User: The target is the large polyvalent protein associated domain-containing protein from Finegoldia.

Target sequence: MPIYYIHNKEIKGRKTMTETLELKDIAKLMKKEMKIKYPDIKISAKTKNGFIWVTLFLKEEDYRAFDYYELSDKDKRFVINKLDIGCIEHNLDRIRGYLSEASVLNQKGQEIVDSINIFLEQYNYDNSDVMRDYFDFGFASNIDYEFV

Starting minibinder: NEDQEIQKLVADYVELIKEARRAGISRIVQNLIYRVFKRRFKRRFPDIPVEVFEMLAHIRQRLQ

The structures and binding effects discussed here are model predictions, so experiments could show something different.

What do the binder swaps L63→T and Q64→A do?

Model: Predicted affinity is essentially unchanged. Both positions lie at the binder's C-terminal tip, where neither the old nor the new residues keep hold of the target. The starting design remains the running best.

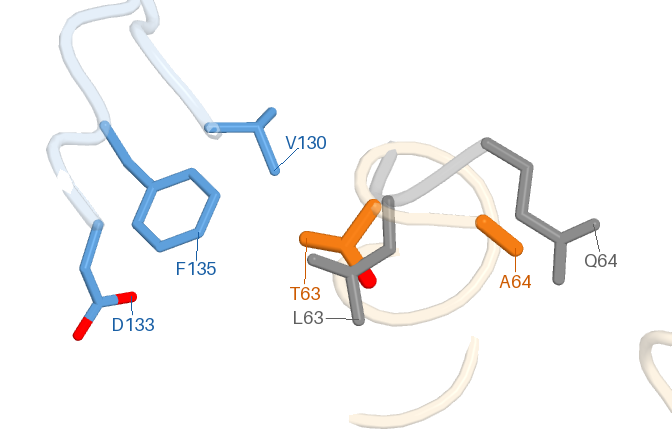
L63→T and Q64→A near target V130, D133 and F135, with old side chains gray, new ones orange and target residues blue. Throughout, dashed lines are the polar contacts of just the one model drawn; the text follows the consensus of the predictions, so the two can differ.

User: What about A23→D, R62→V and L63→I?

Model: This variant is predicted to bind about as tightly, so the running best stands. In helix 1, binder D23 keeps alanine's backbone hydrogen bond to target K74, which needs no particular side chain. In helix 3, V62 gives up arginine's contact with target F137, and position 63 stays free. Binder L32 also leaves target L99, without an evident net cost.

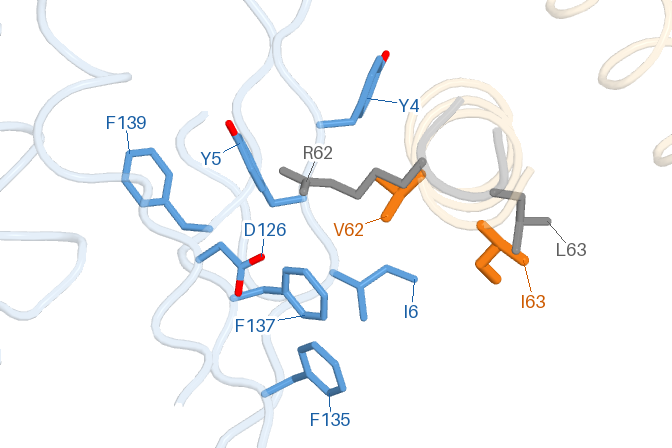
R62→V and L63→I with target Y4, D126, F135, F137 and F139.

User: And I25→R, N31→Q and E54→H?

Model: Predicted affinity falls sharply, and the variant is dropped. It has no reliable bound position, so only the old contacts can be read. Binder loop residue I25 rests against target K74, D75 and F78, N31 in helix 2 hydrogen-bonds to target Y145, and E54 in helix 3 meets target W53 and N142. Arginine may suit the spot between a lysine and an aromatic ring poorly, but no swap is isolated.

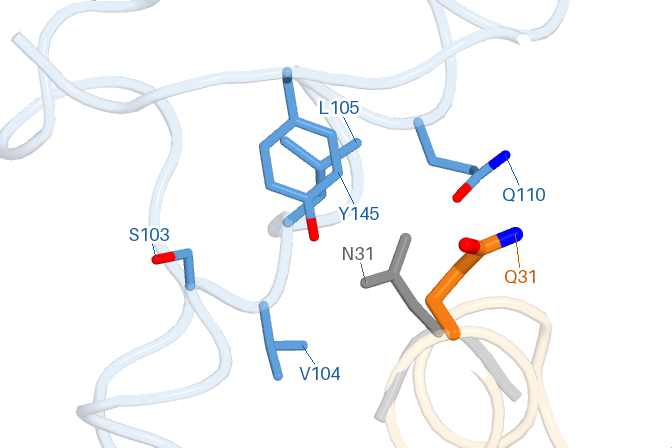
N31→Q, laid onto the earlier design's pose, with target V104, L105, Q110 and Y145.

User: How do I28→L and K38→S fare?

Model: They are predicted to diminish binding greatly, and again the complex cannot be placed with confidence. In helix 2 of the running best, which stays, I28 fits against target L71 and V104, while K38 forms a salt bridge with target D144. Serine cannot supply that charge and leucine branches differently, so either might be responsible.

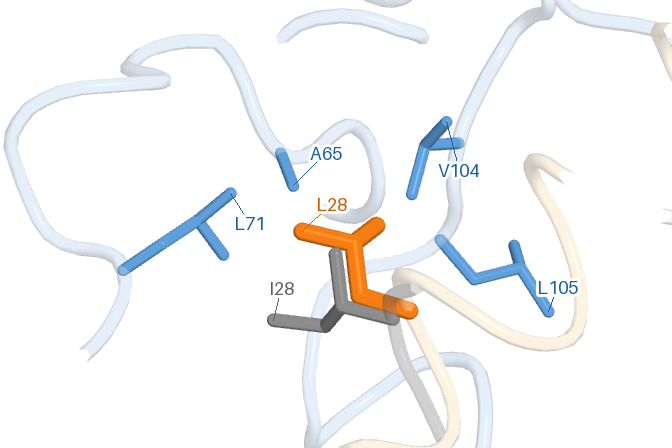
I28→L, laid onto the earlier design's pose, with target A65, L71, V104 and L105.

User: What happens with L32→I and R39→N?

Model: The variant is predicted to bind more weakly and is set aside. Binder L32, in helix 2, nestles among target V79, L83, Y98, L99 and V104. Isoleucine, which branches closer to the backbone, no longer reaches V79 or L83. Neutral N39 only grazes target E101, where arginine makes a salt bridge. Both losses plausibly matter, despite a new hydrogen bond from binder N31 to target Q110.

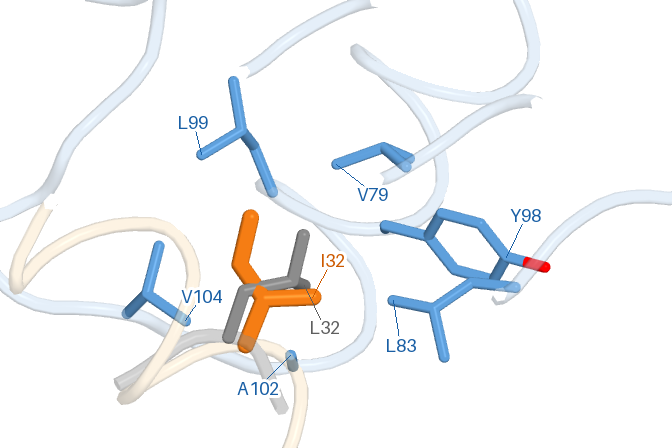
L32→I with target V79, L83, Y98, L99 and V104.

User: What about A23→E with N31→Q?

Model: Predicted affinity increases, making this the running best. Binder E23 keeps the backbone bond to target K74. Where N31 engages target Y145, the longer Q31 lies against target V104 and L105 and hydrogen-bonds to the L105 backbone and Q110. Binder E54 also no longer sits near the like charge of target D144. Glutamine's reach is an appealing explanation, though E23 may contribute.

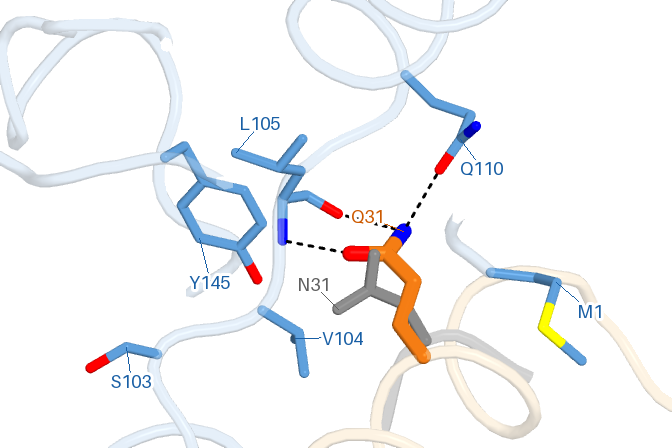
N31→Q with target S103, V104, L105, Q110 and Y145.

User: With those carried forward, what do L16→F, R27→E and Q64→I do?

Model: Predicted affinity drops steeply, so none is kept. In helix 1, F16 retains leucine's contacts with target F78 and K82 and adds L83, while position 64 stays unengaged. The clearest loss is at the start of helix 2, where binder R27 leans on target Q110 and pairs with D114. E27 does neither, probably because an acid is unwelcome near that aspartate.

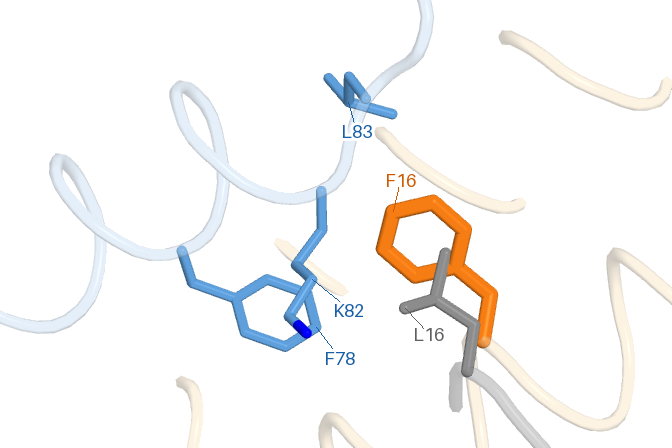
L16→F with target F78, K82 and L83.

User: And L16→F with Y34→E?

Model: This pair is predicted to diminish binding and is not adopted. Here binder F16 touches target K82 and L83 but loses F78. In helix 2, E34 gives up tyrosine's contact with target P2, and binder K38 loses its salt bridge to target D144. The added acid might compete for that lysine, though the ring at 16 could also be costly.

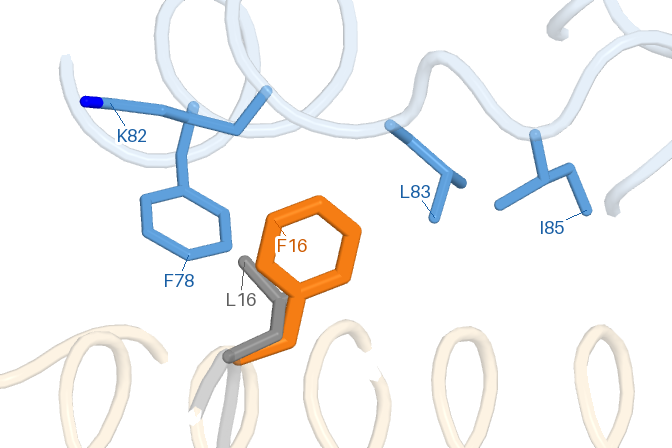
L16→F with target F78, K82, L83 and I85.

User: What about Y34→K, R35→Q and E54→H?

Model: The variant is predicted to bind more tightly and becomes the running best. Binder K34 trades target P2 for a hydrogen bond to target N142. H54 also bonds to N142, keeps glutamate's contact with target W53 and removes an acid from the neighborhood of target D144. In helix 2, Q35 rests on target A102 and S103, surrendering arginine's bond to the A102 backbone, salt bridge to D144 and contact with Y145. The new bonds to N142 may outweigh those losses, but the credit belongs to the set.

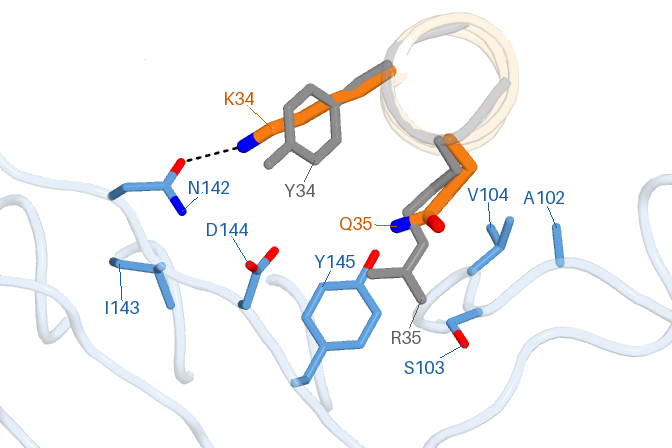
R35→Q and Y34→K with target A102, S103, N142, D144 and Y145.

User: On that design, what do P49→D and E51→D do?

Model: Predicted affinity holds about level, and the running best stays. Binder loop residue P49 has no lasting contact, and aspartate there only brushes target K48. In helix 3, D51 meets target W53 just as glutamate does, so the shorter acid seems sufficient.

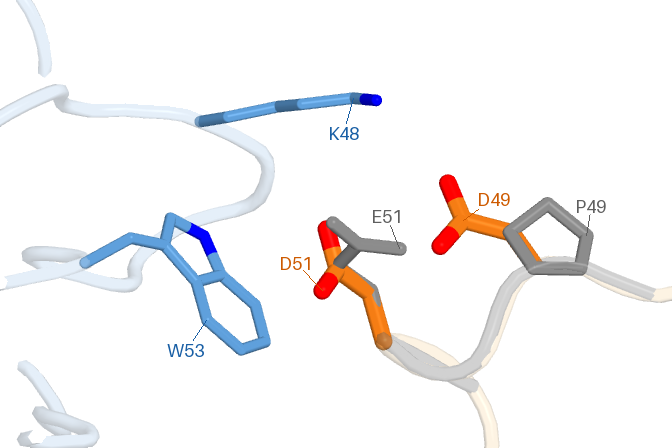
E51→D and P49→D with target K48 and W53.

User: How about E23→Q, I25→Y and M55→V?

Model: These are predicted to weaken binding greatly and are discarded. Binder Q23 and Y25 keep their predecessors' partners, but V55 in helix 3 holds only target F51 and W53, missing the N49 that methionine reaches. Binder E19 loses target F78, I28 loses target V104, and V29 moves from target V79 to F78. A bulky tyrosine may unsettle this region, although the shorter valine or the lost charge could contribute.

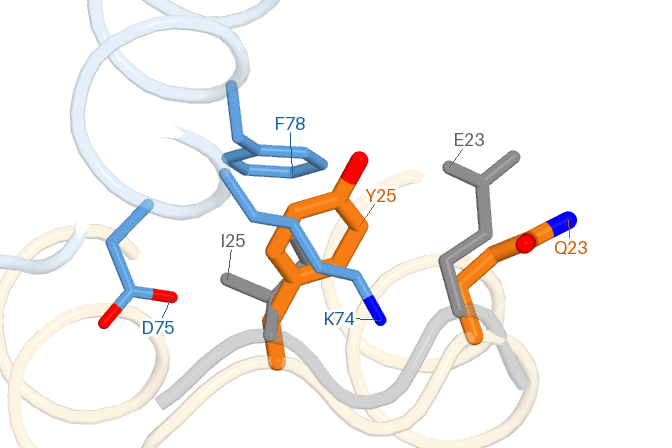
I25→Y and E23→Q with target K74, D75 and F78.

User: And R27→E with E51→P?

Model: Predicted affinity decreases markedly, leaving the running best in place. Binder E27 again forfeits the salt bridge to target D114 and scarcely meets Q110. P51 adds target F51 to its W53 contact, but the binder shifts, separating its K34 from target N142, H54 from W53 and M55 from N49. Both variants with E27 fare badly, which points to the charge reversal, though proline may also disturb helix 3.

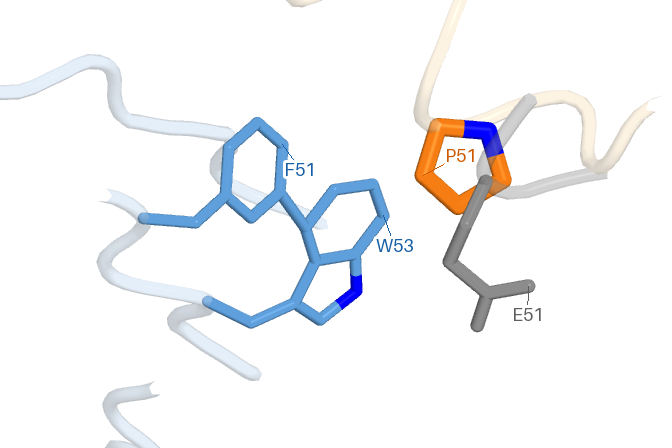
E51→P with target F51 and W53.

User: What if P49→D and E51→D come with R60→M?

Model: There is no appreciable change in predicted affinity, and nothing is carried forward. The aspartates behave as before, with binder D49 skimming target K48 and D51 against target W53. Position 60 in helix 3 stays clear of the target as either residue, which probably explains its tolerance.

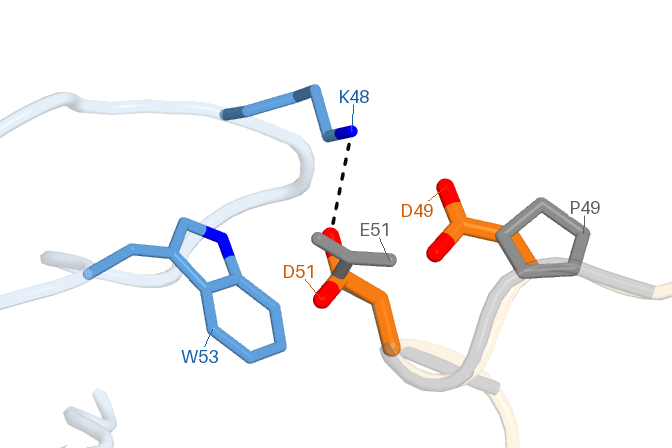
E51→D and P49→D with target K48 and W53.

User: What about I25→A with P49→D?

Model: This variant is predicted to bind more weakly, so it is not kept. Binder A25 loses isoleucine's contact with target K74 and hardly reaches D75 and F78. D49 makes no lasting contact and appears harmless in earlier variants, so the missing hydrophobic bulk is the likelier cause. New salt bridges from binder E51 to target K46 and K48 do not make up the difference.

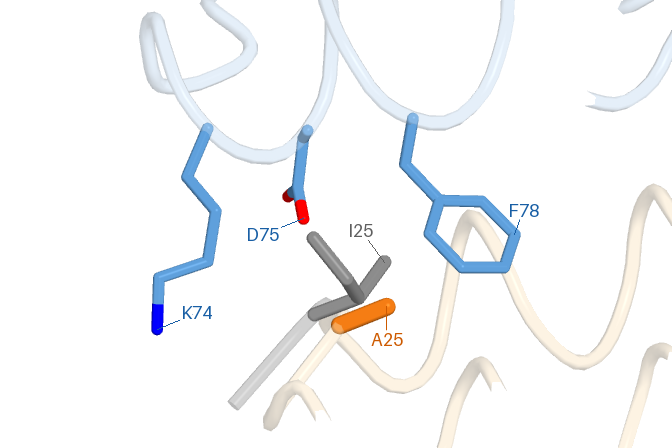
I25→A with target K74, D75 and F78.

User: How do L16→W, R40→I and E51→Q fare?

Model: Predicted affinity falls a long way, and the running best stands. Binder W16 touches target K82 and L83 but abandons F78. In helix 2, I40 loses arginine's faint contact with target L83 and D84, while Q51 stays on target W53. The binder shifts, parting its I28 from target V104, Q31 from Y145 and L32 from V79. The large indole may pry it out of position, though that swap is not tested alone.

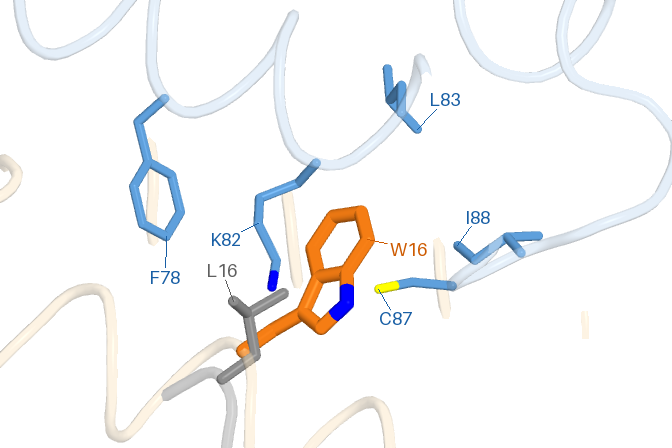
L16→W with target F78, K82, L83, C87 and I88.

User: And S26→P, R27→K and L63→N?

Model: They are predicted to diminish binding severely and are left behind. Binder loop residue S26 hydrogen-bonds to target D75 through both backbone and side chain. Proline has neither an amide hydrogen nor a hydroxyl, and merely rests there. Nearby, binder I25, I28 and V29 lose target K74, L71 and D75 respectively. K27 preserves arginine's contacts, so proline is the stronger suspect, although N63 also loses the contact with target F135 that L63 makes in the running best.

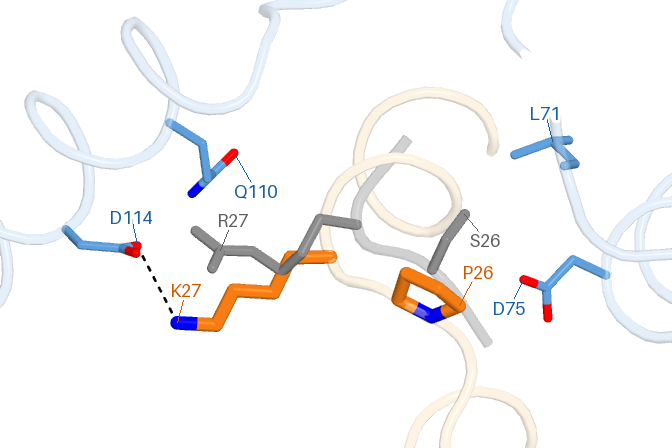
R27→K and S26→P with target L71, D75, Q110 and D114.

User: What do I25→A and Q35→R do?

Model: The variant is predicted to bind far more weakly and is not adopted. Binder A25 keeps only a glancing contact with target D75, and I28 loses target V104. R35 regains its links to target A102, D144 and Y145, yet the drop exceeds that of the other alanine variant. Glutamine may therefore suit this design better, though the contacts at 35 do not explain why.

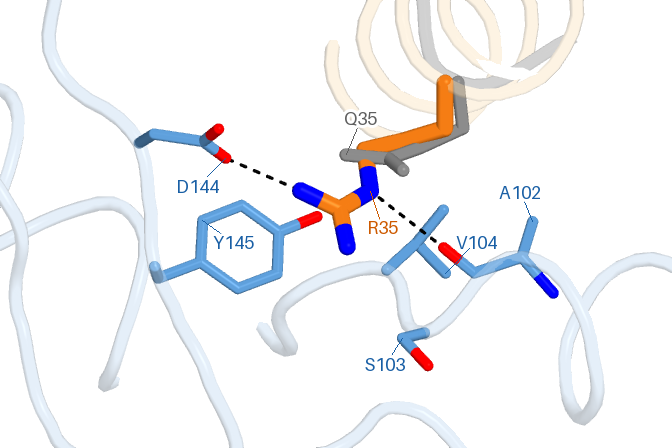
Q35→R with target A102, S103, V104, D144 and Y145.

User: Which design is best overall, and what does this target want?

Model: The best carries A23→E, N31→Q, Y34→K, R35→Q and E54→H. It is predicted to bind far more tightly than the start, with a confidently modelled interface.

Its sequence is: NEDQEIQKLVADYVELIKEARREGISRIVQQLIKQVFKRRFKRRFPDIPVEVFHMLAHIRQRLQ

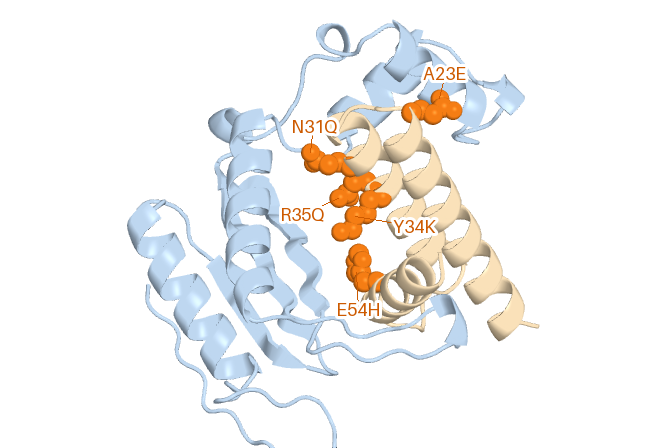
The whole final complex, with the target pale blue, the binder pale orange and side chains that differ from the start as orange spheres.

Most swaps come in groups, so preferences at single positions are inferences. The predictions favor medium-sized aliphatic side chains on the target's hydrophobic surface: binder L16 and I25 against target F78, I28 against L71 and V104, and L32 among V79, L83 and Y98. On the target's strands, they favor keeping the long, flexible binder M55 beside F51 and W53.

Around that core, they favor hydrogen-bond donors at binder 26 for target D75, and positive charges at 27 and 38 for target D114 and D144. The favored polar set also includes binder Q31 reaching the target L105 backbone, K34 and H54 bonding to target N142, and Q35 beside target A102 and S103, together with E23 near target K74. Binder positions 49, 60 and 64 appear tolerant, as does a shorter acid at 51.

The predictions argue against aromatic rings at binder 16, replacing I25 with a tiny, aromatic or charged residue, proline at 26 or 51, and an acid at 27 or 34.